Designing an antibody against PilF

A proline lies in the middle of this site on the Tfp pilus assembly protein PilF, where the heavy and light variable domains (VH and VL) of an antibody Fv meet over a helical surface. Every structure and binding effect described here is a computed prediction and may be mistaken.

The target sequence, which may be a single domain of PilF: MPKPGTEGSSVHRKLPKVKRVQTDDERVDEDLKVAKFYMRDDNLPGAYLRAQDAVKTQPDYSAAHYALAEIAQKMKKKDEAIAEFQTYLKLDPDGERAKEAHKALDQLK

The starting antibody: VH: EVQLVESGGGLVKPGGSLKLSCAASGFTISSYFMSWVRQTPEKRLEWVAMIVNDLSTTYYPDSVKGRFTISRDNAKNTLYLQMSSLRSEDTAMYYCARIGLWLVFDYWGQGTLVTVSA VL: DIQMTQSPASQSASLGESVTITCLASQTINSVLAWYQQKPGKSPQLLIYAADNLEDGVPSRFSGSGSGTKFSFKISSLQAEDFVSYYCQQSSSDYLTFGGGTKLEIK

Co-folded model of the target and the binder:
Amino acid sequence: MPKPGTEGSSVHRKLPKVKRVQTDDERVDEDLKVAKFYMRDDNLPGAYLRAQDAVKTQPDYSAAHYALAEIAQKMKKKDEAIAEFQTYLKLDPDGERAKEAHKALDQLK
Amino acid sequence: EVQLVESGGGLVKPGGSLKLSCAASGFTISSYFMSWVRQTPEKRLEWVAMIVNDLSTTYYPDSVKGRFTISRDNAKNTLYLQMSSLRSEDTAMYYCARIGLWLVFDYWGQGTLVTVSA
Amino acid sequence: DIQMTQSPASQSASLGESVTITCLASQTINSVLAWYQQKPGKSPQLLIYAADNLEDGVPSRFSGSGSGTKFSFKISSLQAEDFVSYYCQQSSSDYLTFGGGTKLEIK
Repeated sequence: MPKPGTEGSSVHRKLPKVKRVQTDDERVDEDLKVAKFYMRDDNLPGAYLRAQDAVKTQPDYSAAHYALAEIAQKMKKKDEAIAEFQTYLKLDPDGERAKEAHKALDQLK
Repeated sequence: EVQLVESGGGLVKPGGSLKLSCAASGFTISSYFMSWVRQTPEKRLEWVAMIVNDLSTTYYPDSVKGRFTISRDNAKNTLYLQMSSLRSEDTAMYYCARIGLWLVFDYWGQGTLVTVSA
Repeated sequence: DIQMTQSPASQSASLGESVTITCLASQTINSVLAWYQQKPGKSPQLLIYAADNLEDGVPSRFSGSGSGTKFSFKISSLQAEDFVSYYCQQSSSDYLTFGGGTKLEIK
């Protein structure tokens, strides 16, 4: 367990920014947050780009597939949206979004 | 090494058409969003087309919508810009660009000049 | 669409000085802003993405900051090769727009 308030704290000193290699978890977390931001601004290509990166980075993460499915659906990419909702349900059949995924699939058929 | 090489520019009269090409090497264009960006004689930069990596979804600003068409040929690793109904204000250096995760233009070609003049 | 107002249009400075270039967005763009450098006769080159992240290989004397509508680009300890043009670009919307540019000239 990392120690609280240790070397990561910069409260009293300025450090130069150094680009650090992201972990897959960090990258996917950023992707999904940024995709939500793009969706709020109706920037569908931006959202799609980030959701695709999340799925490529962690293909077994059900939330990434749900995000891509919603974005693909809004972009009117019917076949991709269906495939991604189905993948979500395969990965997480009792997940938080399973009811919404089934509803979306019914609307897309 | 990522390279983008534009061609097809030239002198054209108003109302005319041109098709620009961009040969890509060092990466596979079907894996990326691709774009055309132009620079006017006044040195303003304007984005003019974007194509999503699904082969068919495209975006344009209002200034060129309906007149310009971005497309790609994945087998030739080549991006295109079909321009029609050209106007004098379309005179610019046209750059091919690759799009990164923040919708930034992370690689650019050297450009091809389009001059629209009577 | 989101208009980007970049200032100044031109700036004179001496080697070793620092300069700051500003872009103002017509509406909130959060941190989705990039900075490009363009040398004469060359295409633009990405320097900074997401307001304050340096692209690989970009010297640390370049920095960016800001959020919302006001963004700044700073060059510390100016080198001879830095006296070229700079542009901001927003990608918060699917209508991508650039600032008008800043030409940096040596005194």

Numbering runs sequentially along each chain and follows no antibody scheme. Antibody residues carry VH or VL, and all others belong to the target.

The proline is Pro45, and it starts out against VH Phe33, VH Met50, VH Tyr59 and VL Asp94. CDR-H3 lies over Val34, Gly46, Leu49, Arg50 and Asp53. VL meets Phe37, Tyr38, Asp41 and Asn43 on one side, while CDR-H2 reaches Tyr48, Gln52 and Lys77 on the other. Each candidate is built from the current lead, the best design so far, and compared with it.

1. The first candidate makes two replacements in CDR-L3, VL S92N and VL S93N. VL Ser92 hydrogen bonds to Asp41, and both serines make backbone hydrogen bonds to Asn43. The pair is predicted to be harmful, so the starting design remains the lead. The asparagines keep all of these bonds, which leaves the decline unexplained, and neither can be blamed alone.

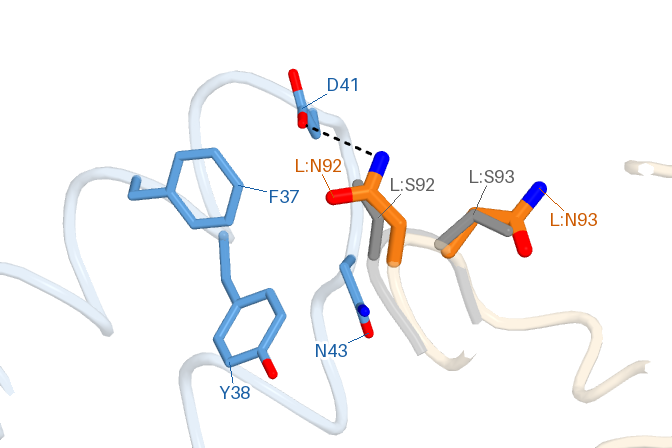
VL S92N and VL S93N near Phe37, Tyr38, Asp41 and Asn43, with old side chains in gray, new ones in orange and target residues in blue. Dashes in these pictures mark polar contacts in a single prediction; the description keeps to bonds found in a majority of the models.

2. VH N53Q lengthens a CDR-H2 side chain that hydrogen bonds to Gln52. The prediction is that this is harmful, and VH Asn53 stays. The glutamine still bonds to Gln52, and VL Asn30 gains a bond to Asp41, while packing against Lys77 passes from VH Asp54 to VH Thr57. The longer, more flexible amide may pay more to make the same bond.

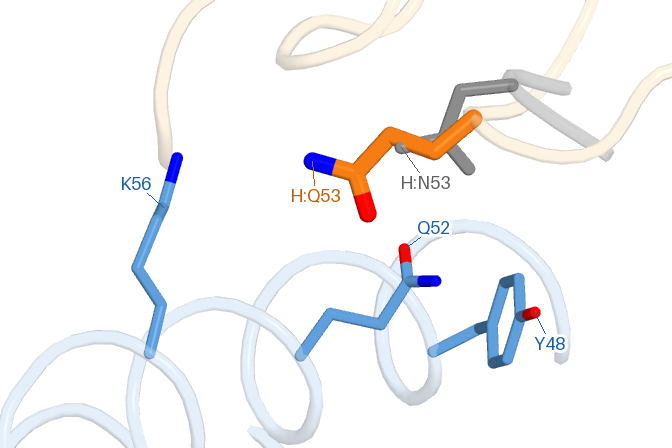
VH N53Q with Tyr48, Gln52 and Lys56.

3. Next come VH I29F in CDR-H1 and VL D94S in CDR-L3. VH Ile29 has no lasting contact with the target, whereas VL Asp94 rests on Pro45. Together they are predicted to be helpful, and this candidate becomes the current lead. VH Phe29 also stays clear of the target, and VL Ser94 still rests on Pro45. In CDR-H2, VH Ser56 gains a hydrogen bond to Lys77. VH Asp54 trades its packing on Lys77 for a bond to Tyr48, though it now sits near the like-charged Glu80. Removing a charge beside the nonpolar proline could help, as could a better supported CDR-H1, but their effects cannot be separated.

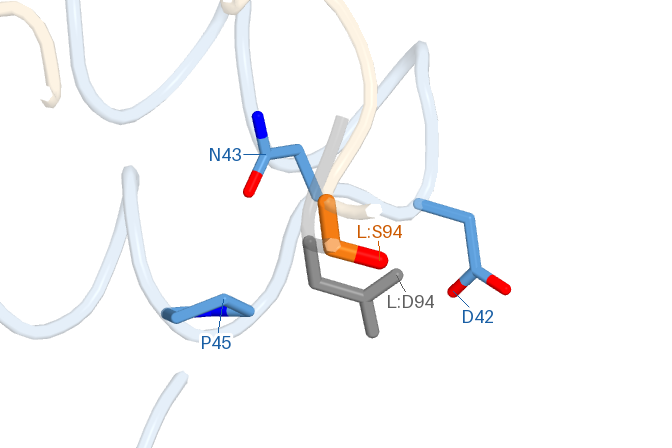
VL D94S with Asp42, Asn43 and Pro45.

4. VH L103T puts a shorter, polar residue in CDR-H3, where the leucine packs against Gly46. This is predicted to be harmful and is dropped. The threonine only grazes Tyr38 and Gly46. Glycine has no side chain, so a partner must reach in to cover it, and threonine probably falls short.

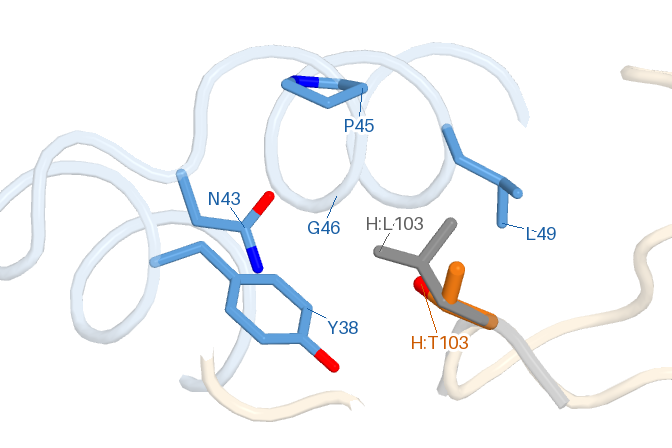
VH L103T with Tyr38, Asn43, Pro45, Gly46 and Leu49.

5. This candidate combines VH T57D and VL S94Y. In the current lead, VH Thr57 packs on Met75 and hydrogen bonds to Lys77, and VL Ser94 touches Pro45. The combination is predicted to be harmless but no improvement, so neither is kept. The aspartate forms a salt bridge with Lys77 and leaves Met75, while the tyrosine covers Asn43 and Pro45. VL Ser91 gains a backbone bond to Tyr38, and VH Val52 loses Tyr48. The gains and losses may simply cancel.

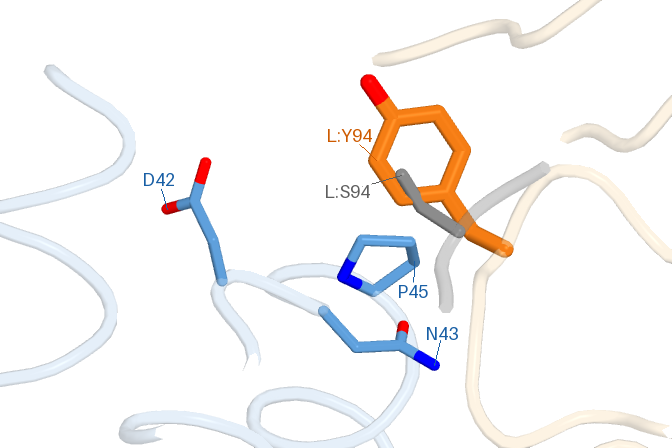
VL S94Y with Asp42, Asn43 and Pro45.

6. VH L101H replaces the CDR-H3 leucine that lies across Leu49, Arg50 and Asp53. It is predicted to be harmful, and the lead is unchanged. Histidine keeps Leu49 and Arg50 but loses Asp53, and the bond from VH Thr57 to Lys77 disappears. A polar ring is probably a poorer match for Leu49 and the hydrocarbon stem of Arg50.

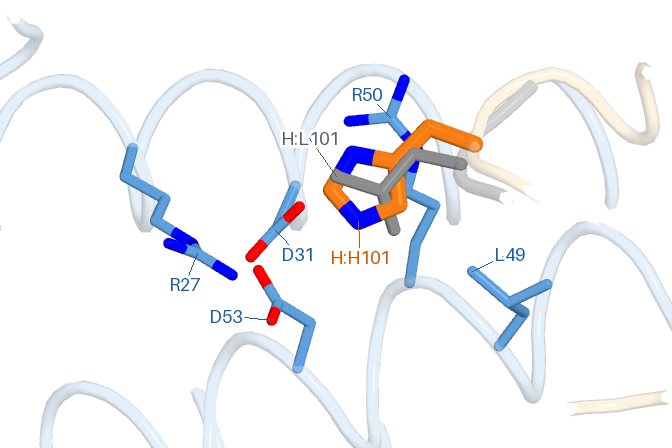
VH L101H with Arg27, Asp31, Leu49, Arg50 and Asp53.

7. VH F33R exchanges a ring for a positive charge in CDR-H1, where the phenylalanine sits against Pro45, Tyr48 and Leu49. The replacement is predicted to be very harmful and is discarded. The complex can no longer be placed reliably, so the arginine's contacts are unknown. Burying a charge on such a nonpolar patch would be expected to cost a great deal.

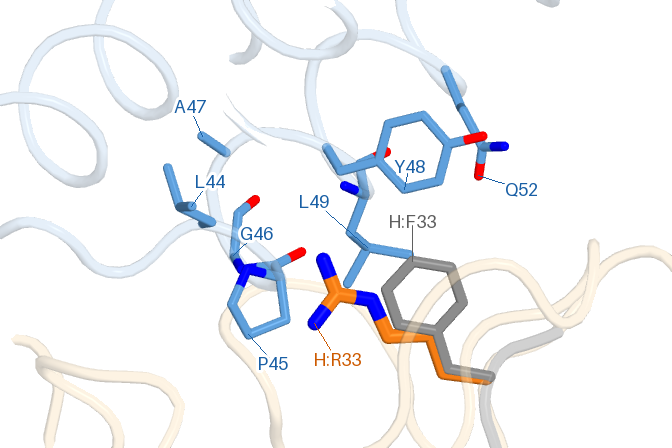
VH F33R, laid onto the earlier design's pose, with Pro45, Tyr48, Leu49 and Gln52.

8. VH S56D arrives together with VH W102P. The serine in CDR-H2 hydrogen bonds to Lys77, and the tryptophan in CDR-H3 packs on Val34 and Arg50. Prediction marks the pair as very harmful, and both are left behind. The antibody shifts on the target: VH Asp56 finds no stable partner, and VH Pro102 merely brushes Tyr38 and Arg50. VH Leu101 also loses Arg50, and VH Asp54 moves away from Tyr48 and Glu80. Swapping a broad ring for a residue that constrains the backbone is a plausible cause, though the added negative charge may contribute.

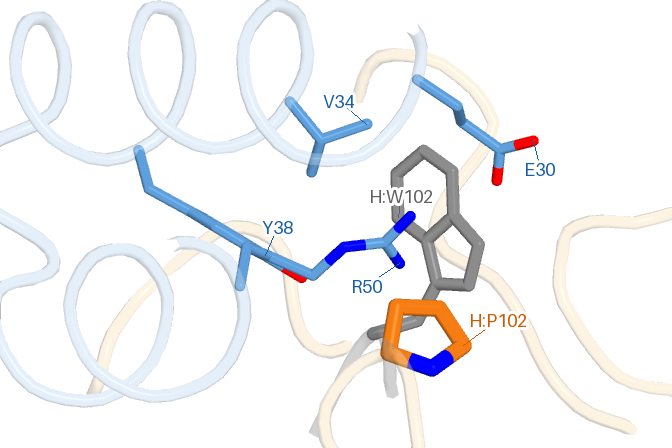
VH W102P with Glu30, Val34, Tyr38 and Arg50.

9. VL S92K changes the serine that hydrogen bonds to Asp41 and, through its backbone, to Asn43. This one is predicted to be helpful and takes over as the current lead. Lysine keeps the backbone bond, forms a salt bridge with Asp41 and packs on both Phe37 and Asp41. VH Trp102 and the backbone of VL Ser91 also engage Tyr38, although VH Asp54 loses its bond to Tyr48. Lysine seems to suit both neighbors, offering a hydrocarbon stem to the ring and a charged tip to the acid.

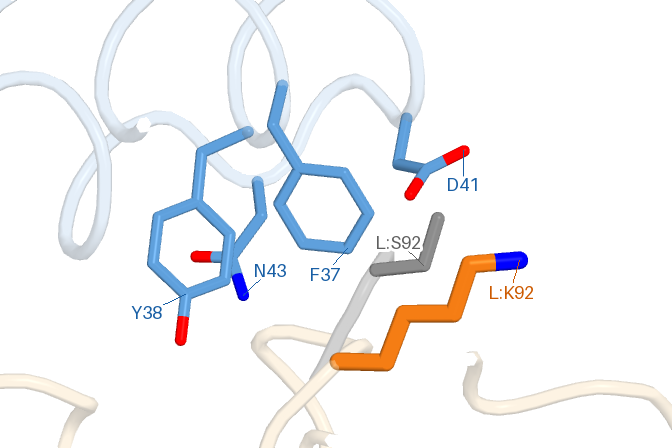
VL S92K with Phe37, Tyr38, Asp41 and Asn43.

10. VH F33N tries a small, neutral amide in place of the ring on Pro45, Tyr48 and Leu49. The predicted effect is very harmful, so VH Phe33 stays. Asparagine hardly reaches Pro45 and Leu49 and misses Tyr48, while VH Asp54 moves from Glu80 toward Lys77. Since arginine also fares badly, this position appears to need a large nonpolar surface.

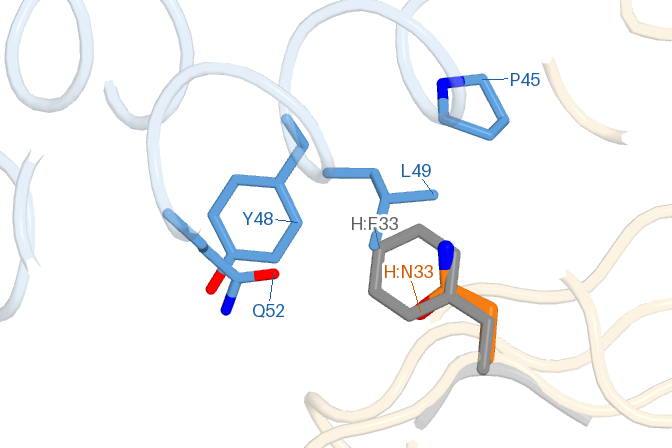
VH F33N with Pro45, Tyr48, Leu49 and Gln52.

11. Two phenylalanines enter at once, VH L101F and VL S91F. The leucine currently packs on Leu49 and Arg50, and the serine makes backbone hydrogen bonds to Tyr38 and Asn43. In combination they are predicted to be very harmful, and the lead holds. VH Phe101 spreads over Arg27, Leu49, Arg50 and Asp53. VL Phe91 keeps the bond to Asn43 but loses Tyr38, and VH Trp102 comes off Tyr38 and Arg50. The added bulk may crowd the meeting point of CDR-L3 and CDR-H3, but this candidate alone cannot show which ring is responsible.

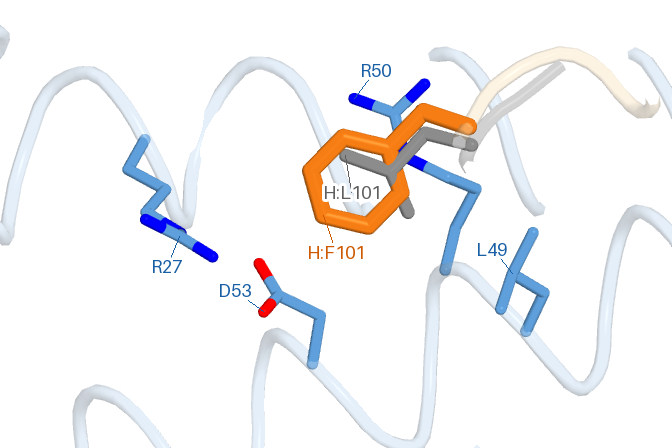
VH L101F with Arg27, Leu49, Arg50 and Asp53.

12. VH L103G removes the side chain that covers Gly46. This is predicted to be very harmful and is not kept. The glycine makes only a glancing contact with Tyr38, while VH Leu101 loses Leu49 and VH Trp102 loses Tyr38. New hydrogen bonds from VH Asp54 to Tyr48 and from the VH Leu101 backbone to Arg50 do not compensate. Taken with the threonine result, this suggests that leucine both fills space and steadies its neighbors.

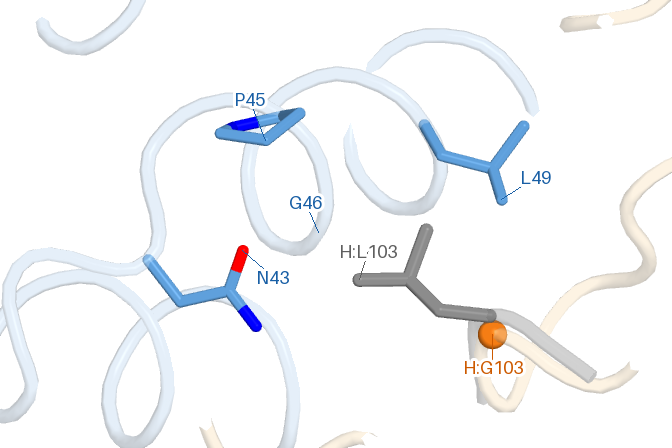
VH L103G with Asn43, Pro45, Gly46 and Leu49.

13. VL V32F enlarges a CDR-L1 residue that packs on Phe37. It is predicted to be harmless, with no clear gain, so the valine remains. The ring reaches Val34, Phe37 and Tyr38, and VH Leu103 picks up Tyr38. The VH Leu101 backbone bonds to Arg50, and VL Asp56 pairs with Lys19. However, VH Trp102 and VL Ser91 both lose Tyr38, so the ring may be trading one set of contacts for another.

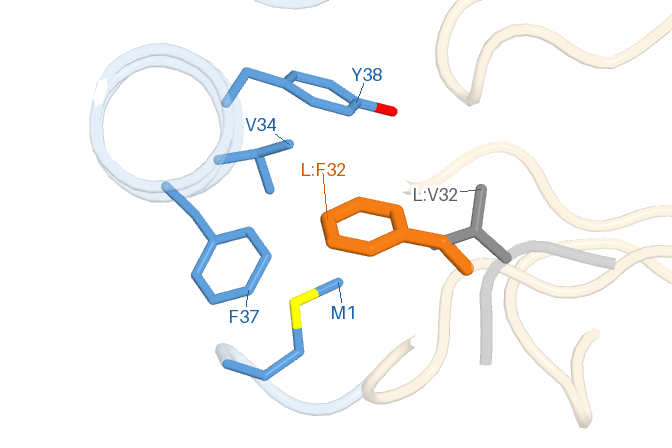
VL V32F with Val34, Phe37 and Tyr38.

14. VL K92W replaces the lysine that packs on Phe37, pairs with Asp41 and makes a backbone bond to Asn43. The exchange is predicted to be very harmful, and lysine stays. Tryptophan packs on Phe37, Tyr38 and Asp41 and hydrogen bonds to Asp41 and Asn43, but the salt bridge is gone. VH Trp102 loses its packing on Tyr38 and Arg50, gaining only a backbone bond to Tyr38. The extra surface apparently cannot repay the lost charge pair and the disturbed CDR-H3.

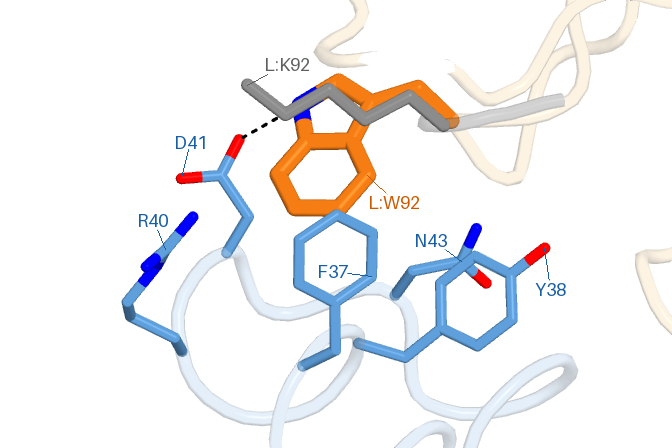
VL K92W with Phe37, Tyr38, Arg40, Asp41 and Asn43.

15. VH Y59N shrinks the CDR-H2 residue whose ring lies against Pro45. The change is predicted to be harmless, though without benefit, and the lead keeps its tyrosine. Asparagine makes no consistent contact. Elsewhere, VH Asp54 bonds to Tyr48, VL Asp56 pairs with Lys19 and the VL Ser93 backbone bonds to Asn43. These may offset the loss, or the tyrosine may add little to an already well covered proline.

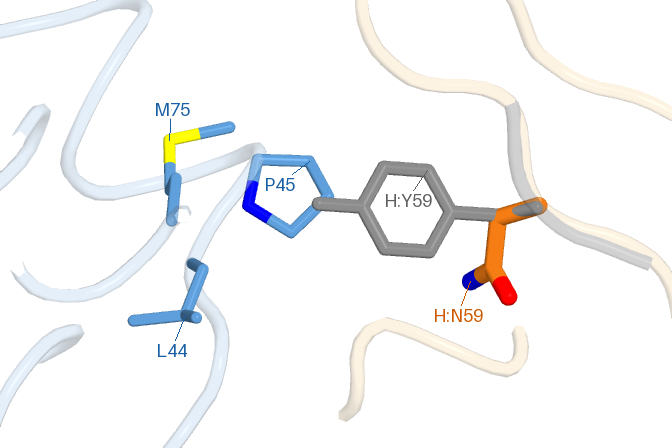
VH Y59N with Leu44, Pro45 and Met75.

16. VH L101F is now made alone, again replacing the leucine on Leu49 and Arg50. It is predicted to be helpful and becomes the current lead. The ring keeps both contacts and extends to Asp53, although VH Trp102 gives up Arg50. A broad nonpolar face probably covers this stretch of helix better than leucine or histidine does. Candidate 11 differs only by VL S91F, so that replacement accounts for its poor showing, at least alongside VH Phe101.

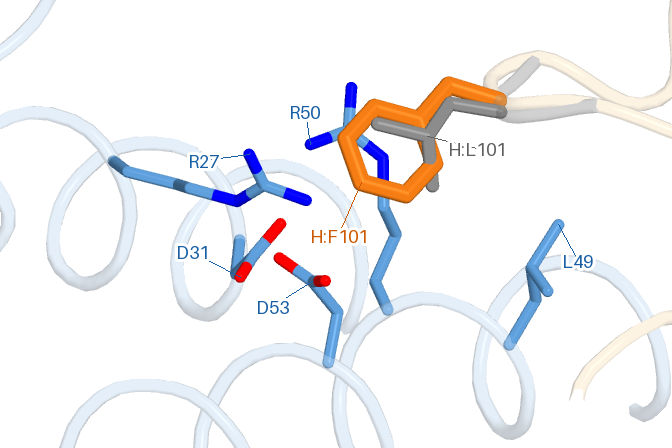
VH L101F with Arg27, Asp31, Leu49, Arg50 and Asp53.

Candidate 16 is the best design overall, carrying VH I29F, VH L101F, VL S92K and VL D94S. It is predicted to be far better than the start, and its interface is modelled with confidence.

The final antibody: VH: EVQLVESGGGLVKPGGSLKLSCAASGFTFSSYFMSWVRQTPEKRLEWVAMIVNDLSTTYYPDSVKGRFTISRDNAKNTLYLQMSSLRSEDTAMYYCARIGFWLVFDYWGQGTLVTVSA VL: DIQMTQSPASQSASLGESVTITCLASQTINSVLAWYQQKPGKSPQLLIYAADNLEDGVPSRFSGSGSGTKFSFKISSLQAEDFVSYYCQQSKSSYLTFGGGTKLEIK

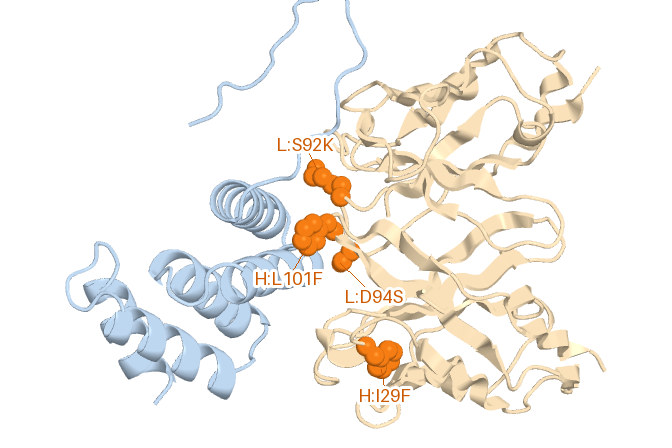
The whole final complex, with the target in pale blue, the antibody in pale orange and the side chains that differ from the start as orange spheres.

Against this target, the predictions favor a nonpolar center. That means VH Phe33 on Pro45, Tyr48 and Leu49, a leucine at VH 103 to cover Gly46, and a phenylalanine at VH 101 across Leu49, Arg50 and Asp53. VH Trp102, lying on Val34, Phe37 and Tyr38, also looks worth keeping, although it is only ever changed as part of a pair.

Around that center, they favor a lysine at VL 92 to pair with Asp41 and a small residue at VL 91, whose backbone bonds to Tyr38 and Asn43. Asparagine is preferred to glutamine at VH 53, opposite Gln52. VH Phe29 and VL Ser94 are supported only together, while VL 32 and VH 59 appear more tolerant.

The replacements to avoid are polar or charged residues at VH 33, histidine at VH 101, short side chains at VH 103, and bulky rings at VL 91 or VL 92. Added contacts bring no predicted gain from those rings or from VL Phe32, all of which come with VH Trp102 losing its packing on Tyr38.